Student: The target is the bacterial CRISPR-associated protein Csx3.

Target sequence: MTVYQEVTINVNTLYAGETAKLSELDGYVLKAKELAGEGANVVLTGNGPIWLYLKIAHALHGKARKLVYKSPVTGEVLIFNHSPD

Starting nanobody: EVQLVESGGGVVQPGGSLRLSCAASGFTVSSSFMYWYRQAAGIERELIASISSEGIINYVDSVKGRFTISRDNSENTMYLQMNSLRAEDTGLYYCARLGLEPVGPGSPRYVSVIYWGQGTLVTVSS

Folding the sequences together gives this model.
Amino acid sequence: MTVYQEVTINVNTLYAGETAKLSELDGYVLKAKELAGEGANVVLTGNGPIWLYLKIAHALHGKARKLVYKSPVTGEVLIFNHSPD
Amino acid sequence: EVQLVESGGGVVQPGGSLRLSCAASGFTVSSSFMYWYRQAAGIERELIASISSEGIINYVDSVKGRFTISRDNSENTMYLQMNSLRAEDTGLYYCARLGLEPVGPGSPRYVSVIYWGQGTLVTVSS
Repeated sequence: MTVYQEVTINVNTLYAGETAKLSELDGYVLKAKELAGEGANVVLTGNGPIWLYLKIAHALHGKARKLVYKSPVTGEVLIFNHSPD
Repeated sequence: EVQLVESGGGVVQPGGSLRLSCAASGFTVSSSFMYWYRQAAGIERELIASISSEGIINYVDSVKGRFTISRDNSENTMYLQMNSLRAEDTGLYYCARLGLEPVGPGSPRYVSVIYWGQGTLVTVSS
């Protein structure tokens, strides 16, 4: 039985509570990729700008097995799953 | 457990130098995303320098050329060398680490967490 790591990334932790800055986007993406690792199930959550979510989701497509958006309003929303059962 | 302890703050004149230390336990500094932040009175904490797990260093423009981030694997410590200090550099300086915590012991589920030290005060005054 294979157990896959689940990593929840609260996007606020990428910029430490200050306002997200577009000029630092590459740094945020690098942090998200390092947190995600390879082949994990990733959950994106937290209050953050739409452009950050879009860029992170794009960057993780080649690294994460599965990506889910989660919020109190929507619950879990599947973005992609490279290994569906 | 993850702990960060800053030291090296003090009072200096404009143009002076200080070296801050961030002693870490519970993780390896040389393989972690680490940051220096500062907070002046009445404003929000601001990022000033970072070093990635692979050693990629970034500075904000206001400190570039004056501040140098480094780390020492044998002491598990990150440093901030601050030269040519100015009055606007006055503030409480924090180190921080972005990492993952399991949601429970042995869990394969992790959540991103930022860890803060308690801060060390730097005062630049004539």

All structures and binding outcomes here are predictions, with no affinity measurements behind them.

Numbering each chain sequentially, what comes of arginine in place of the nanobody's Pro108 and lysine in place of Arg109?

Tutor: Predicted binding is about the same, so the start remains the working design. In CDR3, Arg108 keeps proline's contacts with target Val3 and Glu6. Lys109 loses the salt bridge to that glutamate, suggesting the bridge is dispensable.

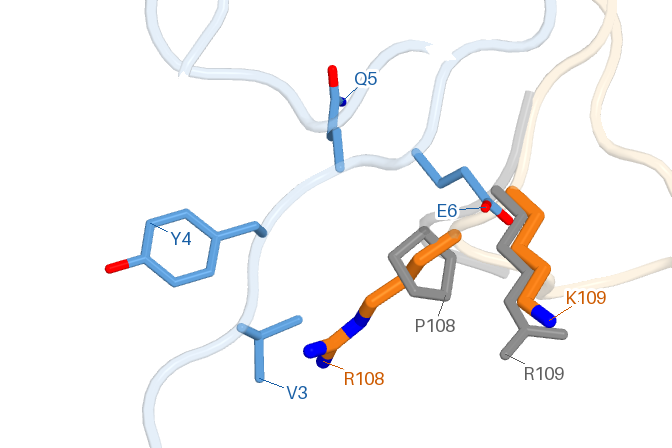
Arg108 and Lys109 by target Val3 to Glu6, with old side chains gray, new ones orange and target residues blue. In every panel, a dashed line is a polar contact in that particular model; the discussion ignores those that don't recur across predictions.

Student: And aspartate in place of Ser53, with proline in place of Tyr110?

Tutor: That mutant is predicted to impair binding severely. In CDR2, a hydrogen bond to target Glu34 gives way to neighboring negative charges. Pro110, having no amide hydrogen, loses its backbone bond to target Glu6, as does Pro108. Either swap could be responsible.

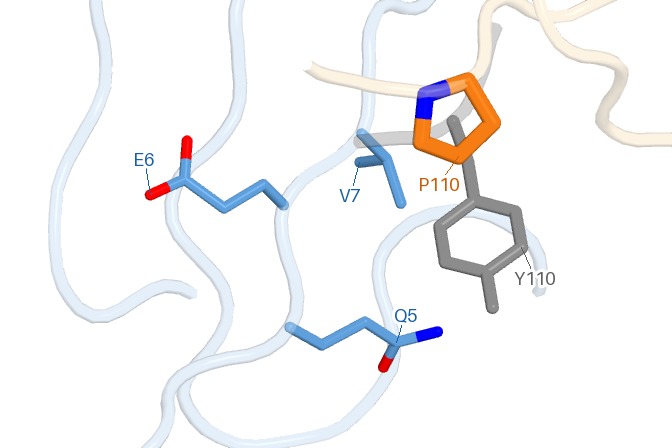
Proline in place of Tyr110, near target Gln5, Glu6 and Val7.

Student: What about isoleucine in place of Leu100 and histidine in place of Ile114?

Tutor: These CDR3 swaps are predicted to impair binding. Ile100 still meets target Val7 and Leu35, while His114 trades packing against target Ala16 for a hydrogen bond to the target's Thr13 backbone, perhaps a poor exchange.

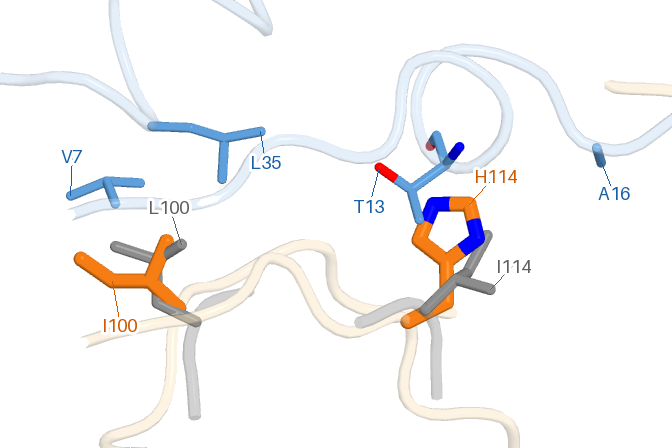
Ile100 and His114 with target Val7, Thr13, Ala16 and Leu35.

Student: Histidine in place of Tyr110, and serine in place of Val111?

Tutor: Binding is predicted to hold steady, and neither is kept. Side-chain packing against target Gln5 and Thr8 fades, but His110 retains the backbone bonds to target Glu6 and Thr8, which may matter more along this strand.

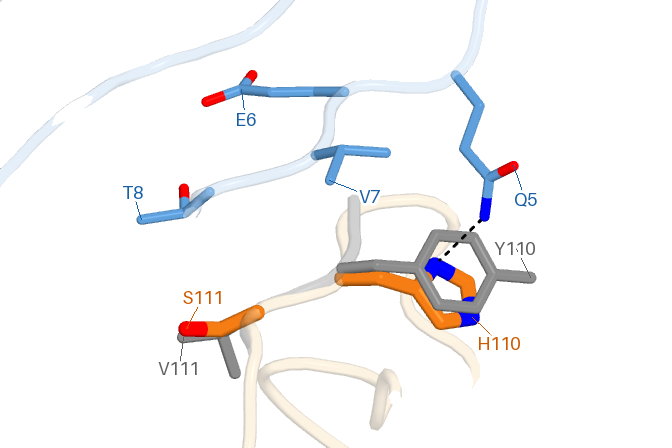
His110 and Ser111 along target Gln5 to Thr8.

Student: How about isoleucine in place of Phe33 and tyrosine in place of Leu98?

Tutor: They are predicted to impair binding greatly. Phe33 in CDR1 and Leu98 in CDR3 normally rest against the helix carrying target Lys31. Tyrosine may be too bulky there, but the mutant has no reliable modelled placement to confirm it.

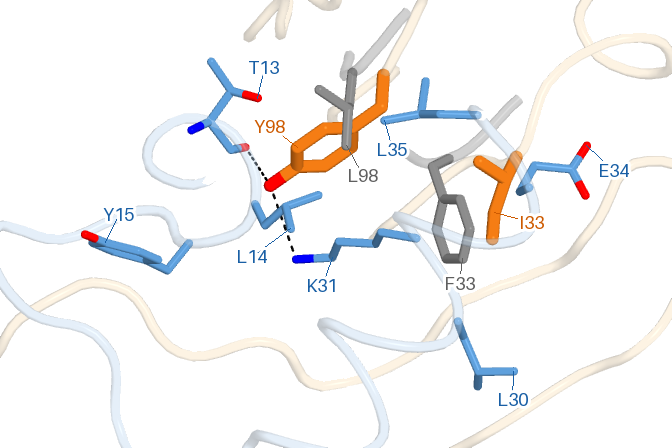
Tyr98 and Ile33, with target residues including Thr13, Lys31 and Leu35.

Student: What of phenylalanine in place of Ser52 and glycine in place of Arg109?

Tutor: Little change in binding is predicted, so the working design stays. Phe52 makes a new contact with target Leu30, while Gly109 gives up the salt bridge and most contact with target Glu6. Gain and loss may cancel, or both may be minor.

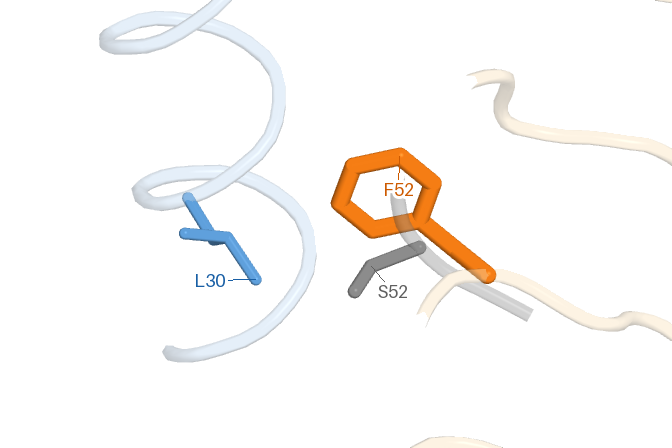
Phenylalanine in place of Ser52, beside target Leu30.

Student: And leucine in place of both Tyr35 and Tyr110?

Tutor: This pair is predicted to improve binding and enters the working design. Leu110 preserves tyrosine's strand contacts. The binder's Leu35, in CDR1, only grazes target Lys31, possibly making room for framework Tyr37, which now hydrogen-bonds to that lysine. Framework Glu44 also gains contacts with target Gly17 and Glu18. Neither swap can be credited alone.

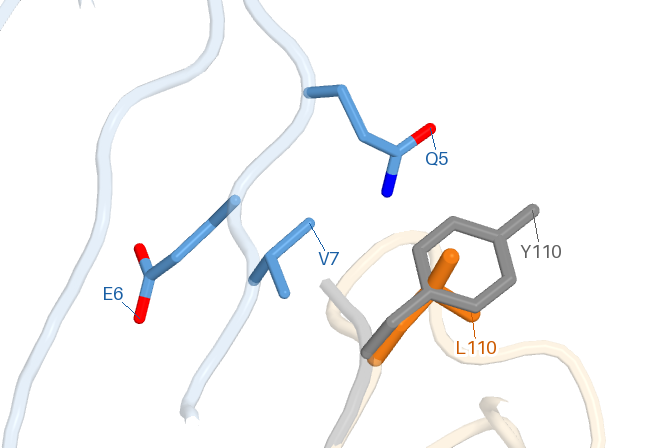
Leucine in place of Tyr110, near target Gln5, Glu6 and Val7.

Student: Lysine in place of Phe33, with isoleucine in place of Ser112?

Tutor: The mutant is predicted to impair binding sharply, and its position on the target is uncertain. Isoleucine lacks the hydroxyl of Ser112, a CDR3 residue that bonds to target Asn10 and Thr13. Lysine would bring positive charge near target Lys31. Both are plausible costs.

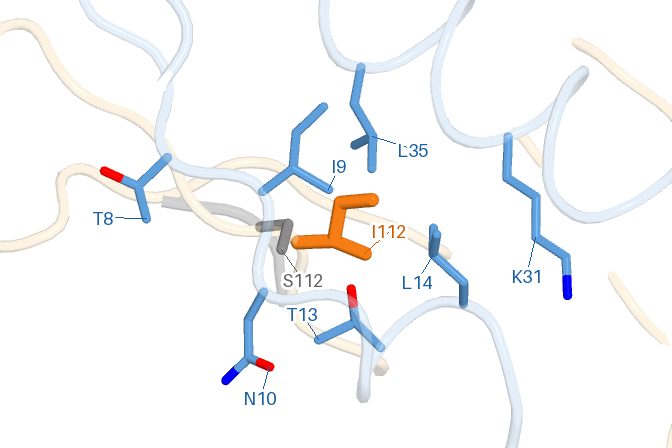
Isoleucine in place of Ser112, overlaid on the earlier design's pose near target Thr8, Asn10 and Thr13.

Student: What about isoleucine in place of Leu110 and leucine in place of Val111?

Tutor: Though conservative, they are predicted to impair binding heavily. Both keep their strand contacts. Binder Pro108 loses a bond to target Gln5, and binder Ser112 some packing against target Thr13, but that hardly explains so large a drop.

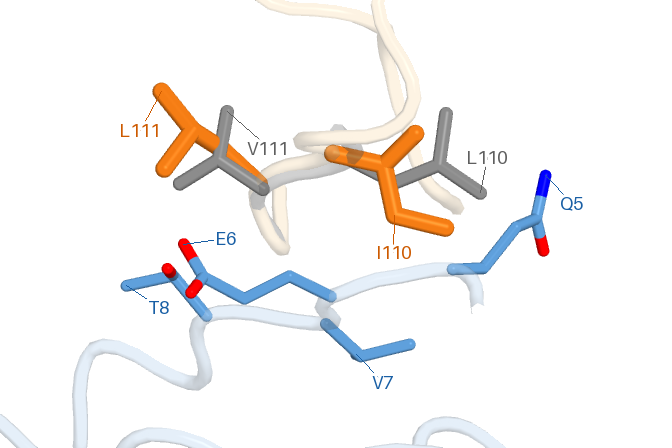
Ile110 and Leu111 along target Gln5 to Thr8.

Student: What do arginine in place of Pro108 and lysine in place of Arg109 do in this working design?

Tutor: Here they are predicted to improve binding, and both are carried forward. Their contacts with target Gln5 and Glu6 are unchanged, while binder Ser53 gains a backbone hydrogen bond to target Glu34. The cause is unclear, but the pair's value evidently depends on the surrounding sequence.

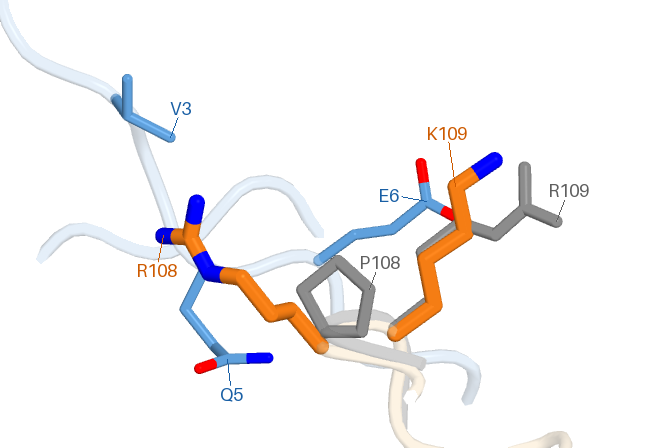
Arg108 and Lys109 by target Val3, Gln5 and Glu6.

Student: Phenylalanine in place of Leu100, and asparagine in place of Ile114?

Tutor: Together they are predicted to impair binding strongly. Phe100 keeps the same partners, Asn114 bonds to the backbone of target Thr13, and binder Leu98 loses contact with that threonine. As with histidine, a polar group at 114 may not repay the cost of shedding water, though position 100 changes in both mutants.

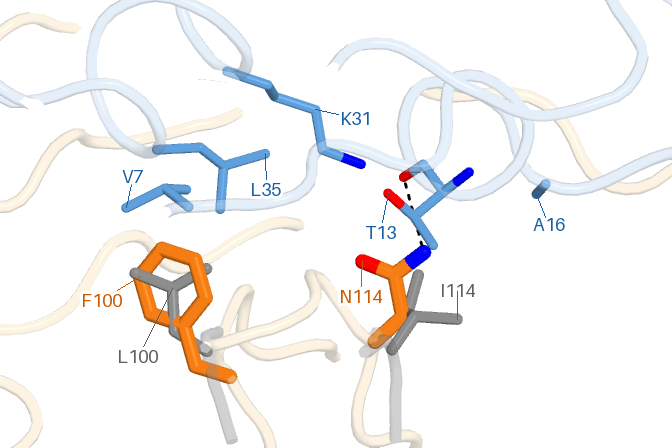
Phe100 and Asn114 with target Val7, Thr13, Ala16 and Leu35.

Student: And threonine in place of the binder's Leu35, with leucine in place of Val111?

Tutor: These are predicted to impair binding severely, leaving no trustworthy complex. The original residues brush target Lys31 and lie against target Thr8, respectively. Leu111 now appears in two poor mutants, which casts suspicion on it without isolating it.

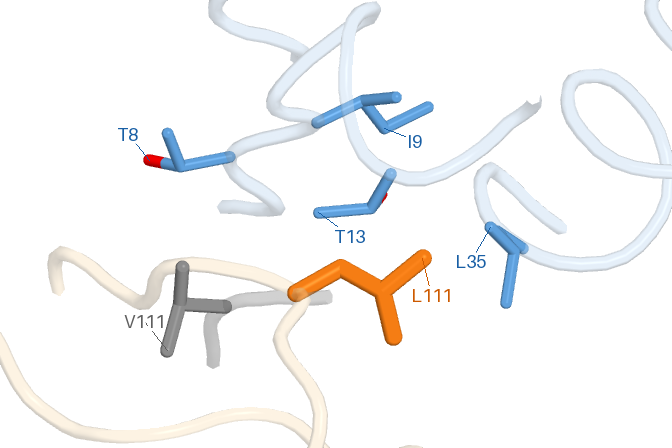
Leucine in place of Val111, with target Thr8, Ile9, Thr13 and Leu35.

Student: How about aspartate in place of the binder's Leu35 and threonine in place of Ser52?

Tutor: Predicted binding is greatly impaired, again with no dependable placement. The original residues only skim the target helix at Leu30, Lys31 and Glu34. Partly burying aspartate's charge might be costly even near a lysine.

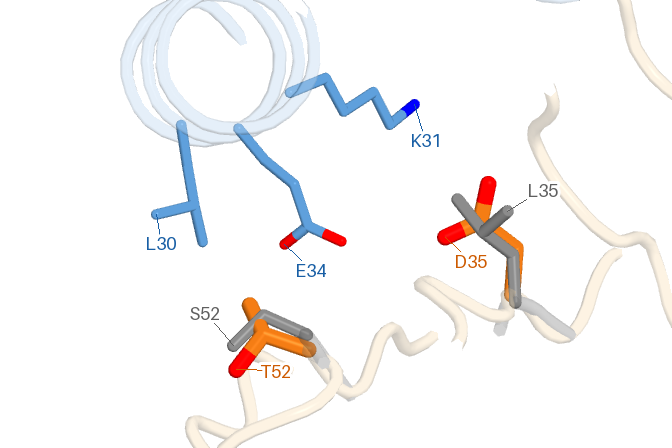
Thr52 and Asp35 overlaid on the earlier design's pose, near target Leu30, Lys31 and Glu34.

Student: Leucine in place of Phe33, and glutamine in place of Arg108?

Tutor: The pair is predicted to impair binding markedly. Gln108 keeps the backbone bond to target Gln5, but binder residues 33 and 56 both lose contact with target Leu30. Uncovering that leucine may contribute, as may removing arginine's charge.

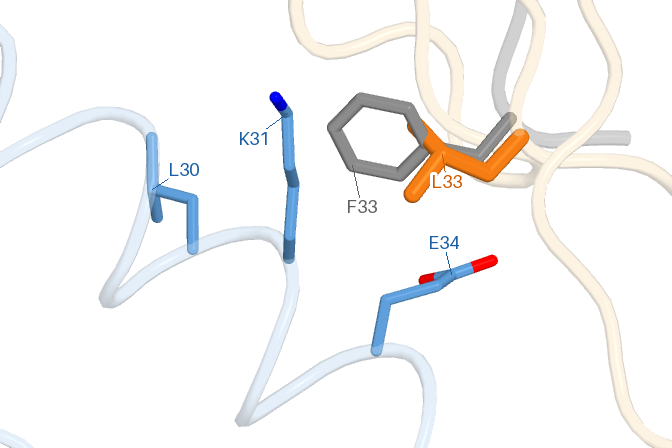
Leucine in place of Phe33, by target Leu30, Lys31 and Glu34.

Student: What of glutamine in place of the binder's Leu35 and asparagine in place of Ser112?

Tutor: They are predicted to impair binding by a wide margin. Gln35 gains a hydrogen bond to target Lys31, and Asn112 keeps serine's bonds. However, binder residues 98 and 112 stop packing against target Thr13, and framework Glu46 approaches the like-charged target Glu24. Those costs may outweigh the new bond.

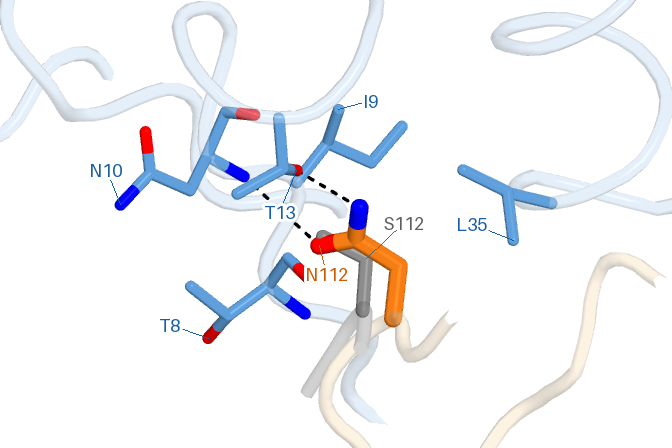
Asparagine in place of Ser112, near target Thr8, Asn10, Thr13 and Leu35.

Student: Tyrosine in place of both Leu100 and Leu110?

Tutor: This mutant is predicted to impair binding drastically. Tyr100 hydrogen-bonds to target Gln5 but leaves the hydrophobic patch of target Val7 and Leu35. Since Tyr110 keeps the strand pairing, the abandoned patch seems the likelier cause.

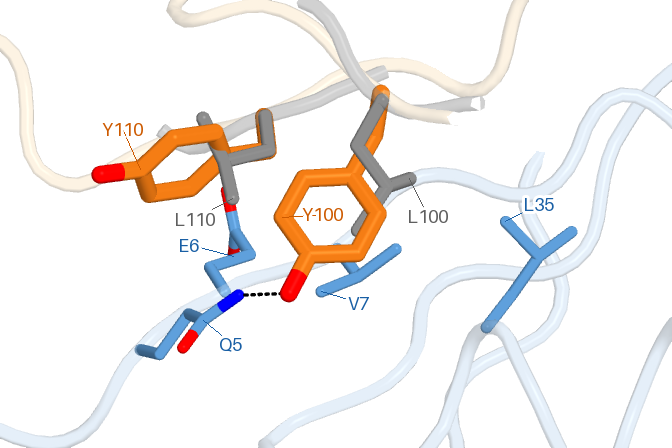
Tyr110 and Tyr100 with target Gln5, Glu6, Val7 and Leu35.

Student: And asparagine in place of Arg108, with valine in place of Lys109?

Tutor: Those swaps are predicted to impair binding greatly. The backbone bond from 108 shifts from target Gln5 to Glu6, which Val109 still touches, and packing around target Thr13 thins. Losing two positive charges beside a glutamate might also hurt.

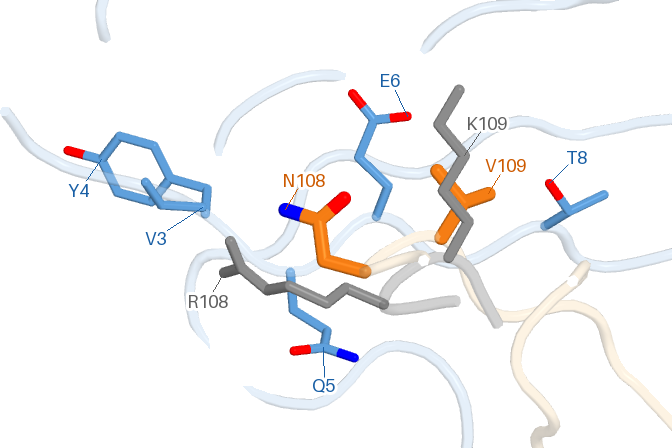
Asn108 and Val109 near target Val3 to Glu6 and Thr8.

Student: What about isoleucine in place of Phe33 and serine in place of Glu54?

Tutor: They are predicted to improve binding, and both join the working design. Ile33 keeps target Lys31 and exchanges target Leu30 and Glu34 for Leu35. Ser54 hydrogen-bonds to target Glu34, whereas glutamate has no stable contact and may be repelled. Ile33 being tolerated here hints that Tyr98 is the problem in their shared mutant, though the backgrounds differ.

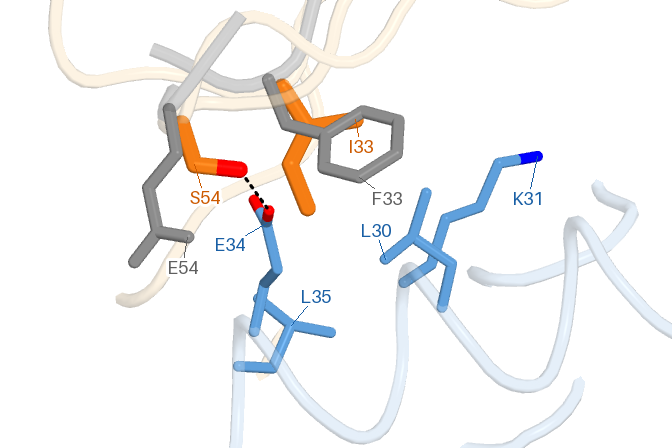
Ile33 and Ser54 by target Leu30, Lys31, Glu34 and Leu35.

Student: Tyrosine in place of Ser54, and valine in place of Ile56?

Tutor: Predicted binding barely moves, so neither is adopted. Binder residues 52 and 54 lose hydrogen bonds to target Glu34, and the shorter Val56 loses target Leu30. Tyrosine's packing against that glutamate may compensate.

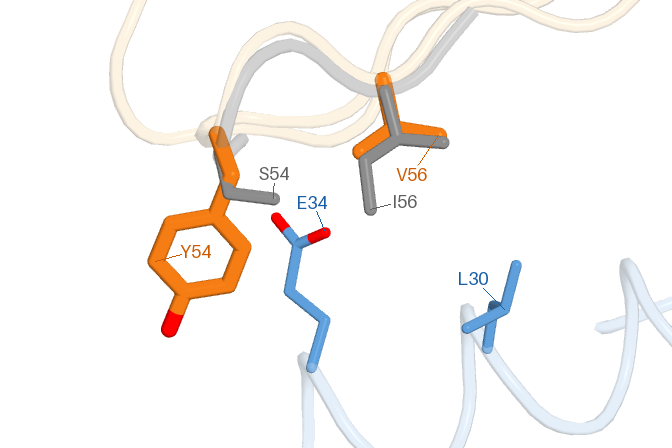
Tyr54 and Val56 with target Leu30 and Glu34.

Student: Which design is best overall?

Tutor: The one carrying Ile33, Leu35, Ser54, Arg108, Lys109 and Leu110, which together are predicted to improve binding greatly over the start, with a confidently modelled interface.

Final sequence: EVQLVESGGGVVQPGGSLRLSCAASGFTVSSSIMLWYRQAAGIERELIASISSSGIINYVDSVKGRFTISRDNSENTMYLQMNSLRAEDTGLYYCARLGLEPVGPGSRKLVSVIYWGQGTLVTVSS

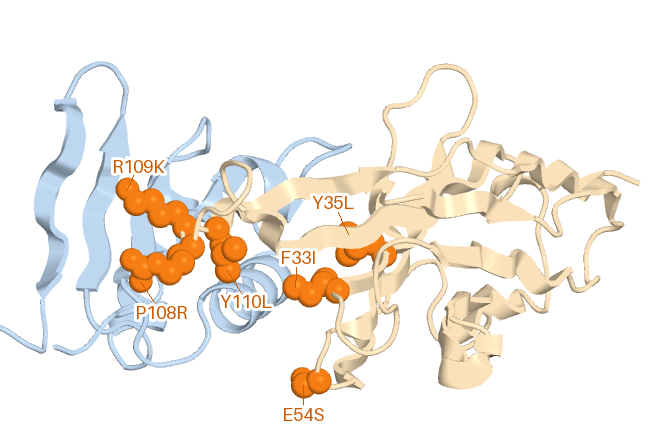
The final complex, with the target pale blue, the binder pale orange and side chains changed from the start as orange spheres.

Student: So what does this target want from a binder?

Tutor: The predictions favor a CDR3 that pairs its backbone with target Glu6 and Thr8 through positions 110 and 112. Leucine suits 110, valine 111 and small, hydrogen-bonding serine 112, with positive residues at 108 and 109. Leucines at 98 and 100 cover target Val7, Thr13 and Leu35, while binder Tyr37, Ile114 and Trp116 surround target Ala16.

Facing the target helix at Lys31 and Glu34, they favor hydrophobic isoleucine at binder position 33, leucine at 35 and neutral serines at 52 to 54. Because the swaps come in pairs, individual preferences remain inferences. With that caution, the predictions argue against acidic residues near target Glu34, proline at 110, aromatic rings at 98 or 100, larger side chains at 111 or 112, and giving up hydrophobic residues at binder positions 35 or 114 for an extra hydrogen bond.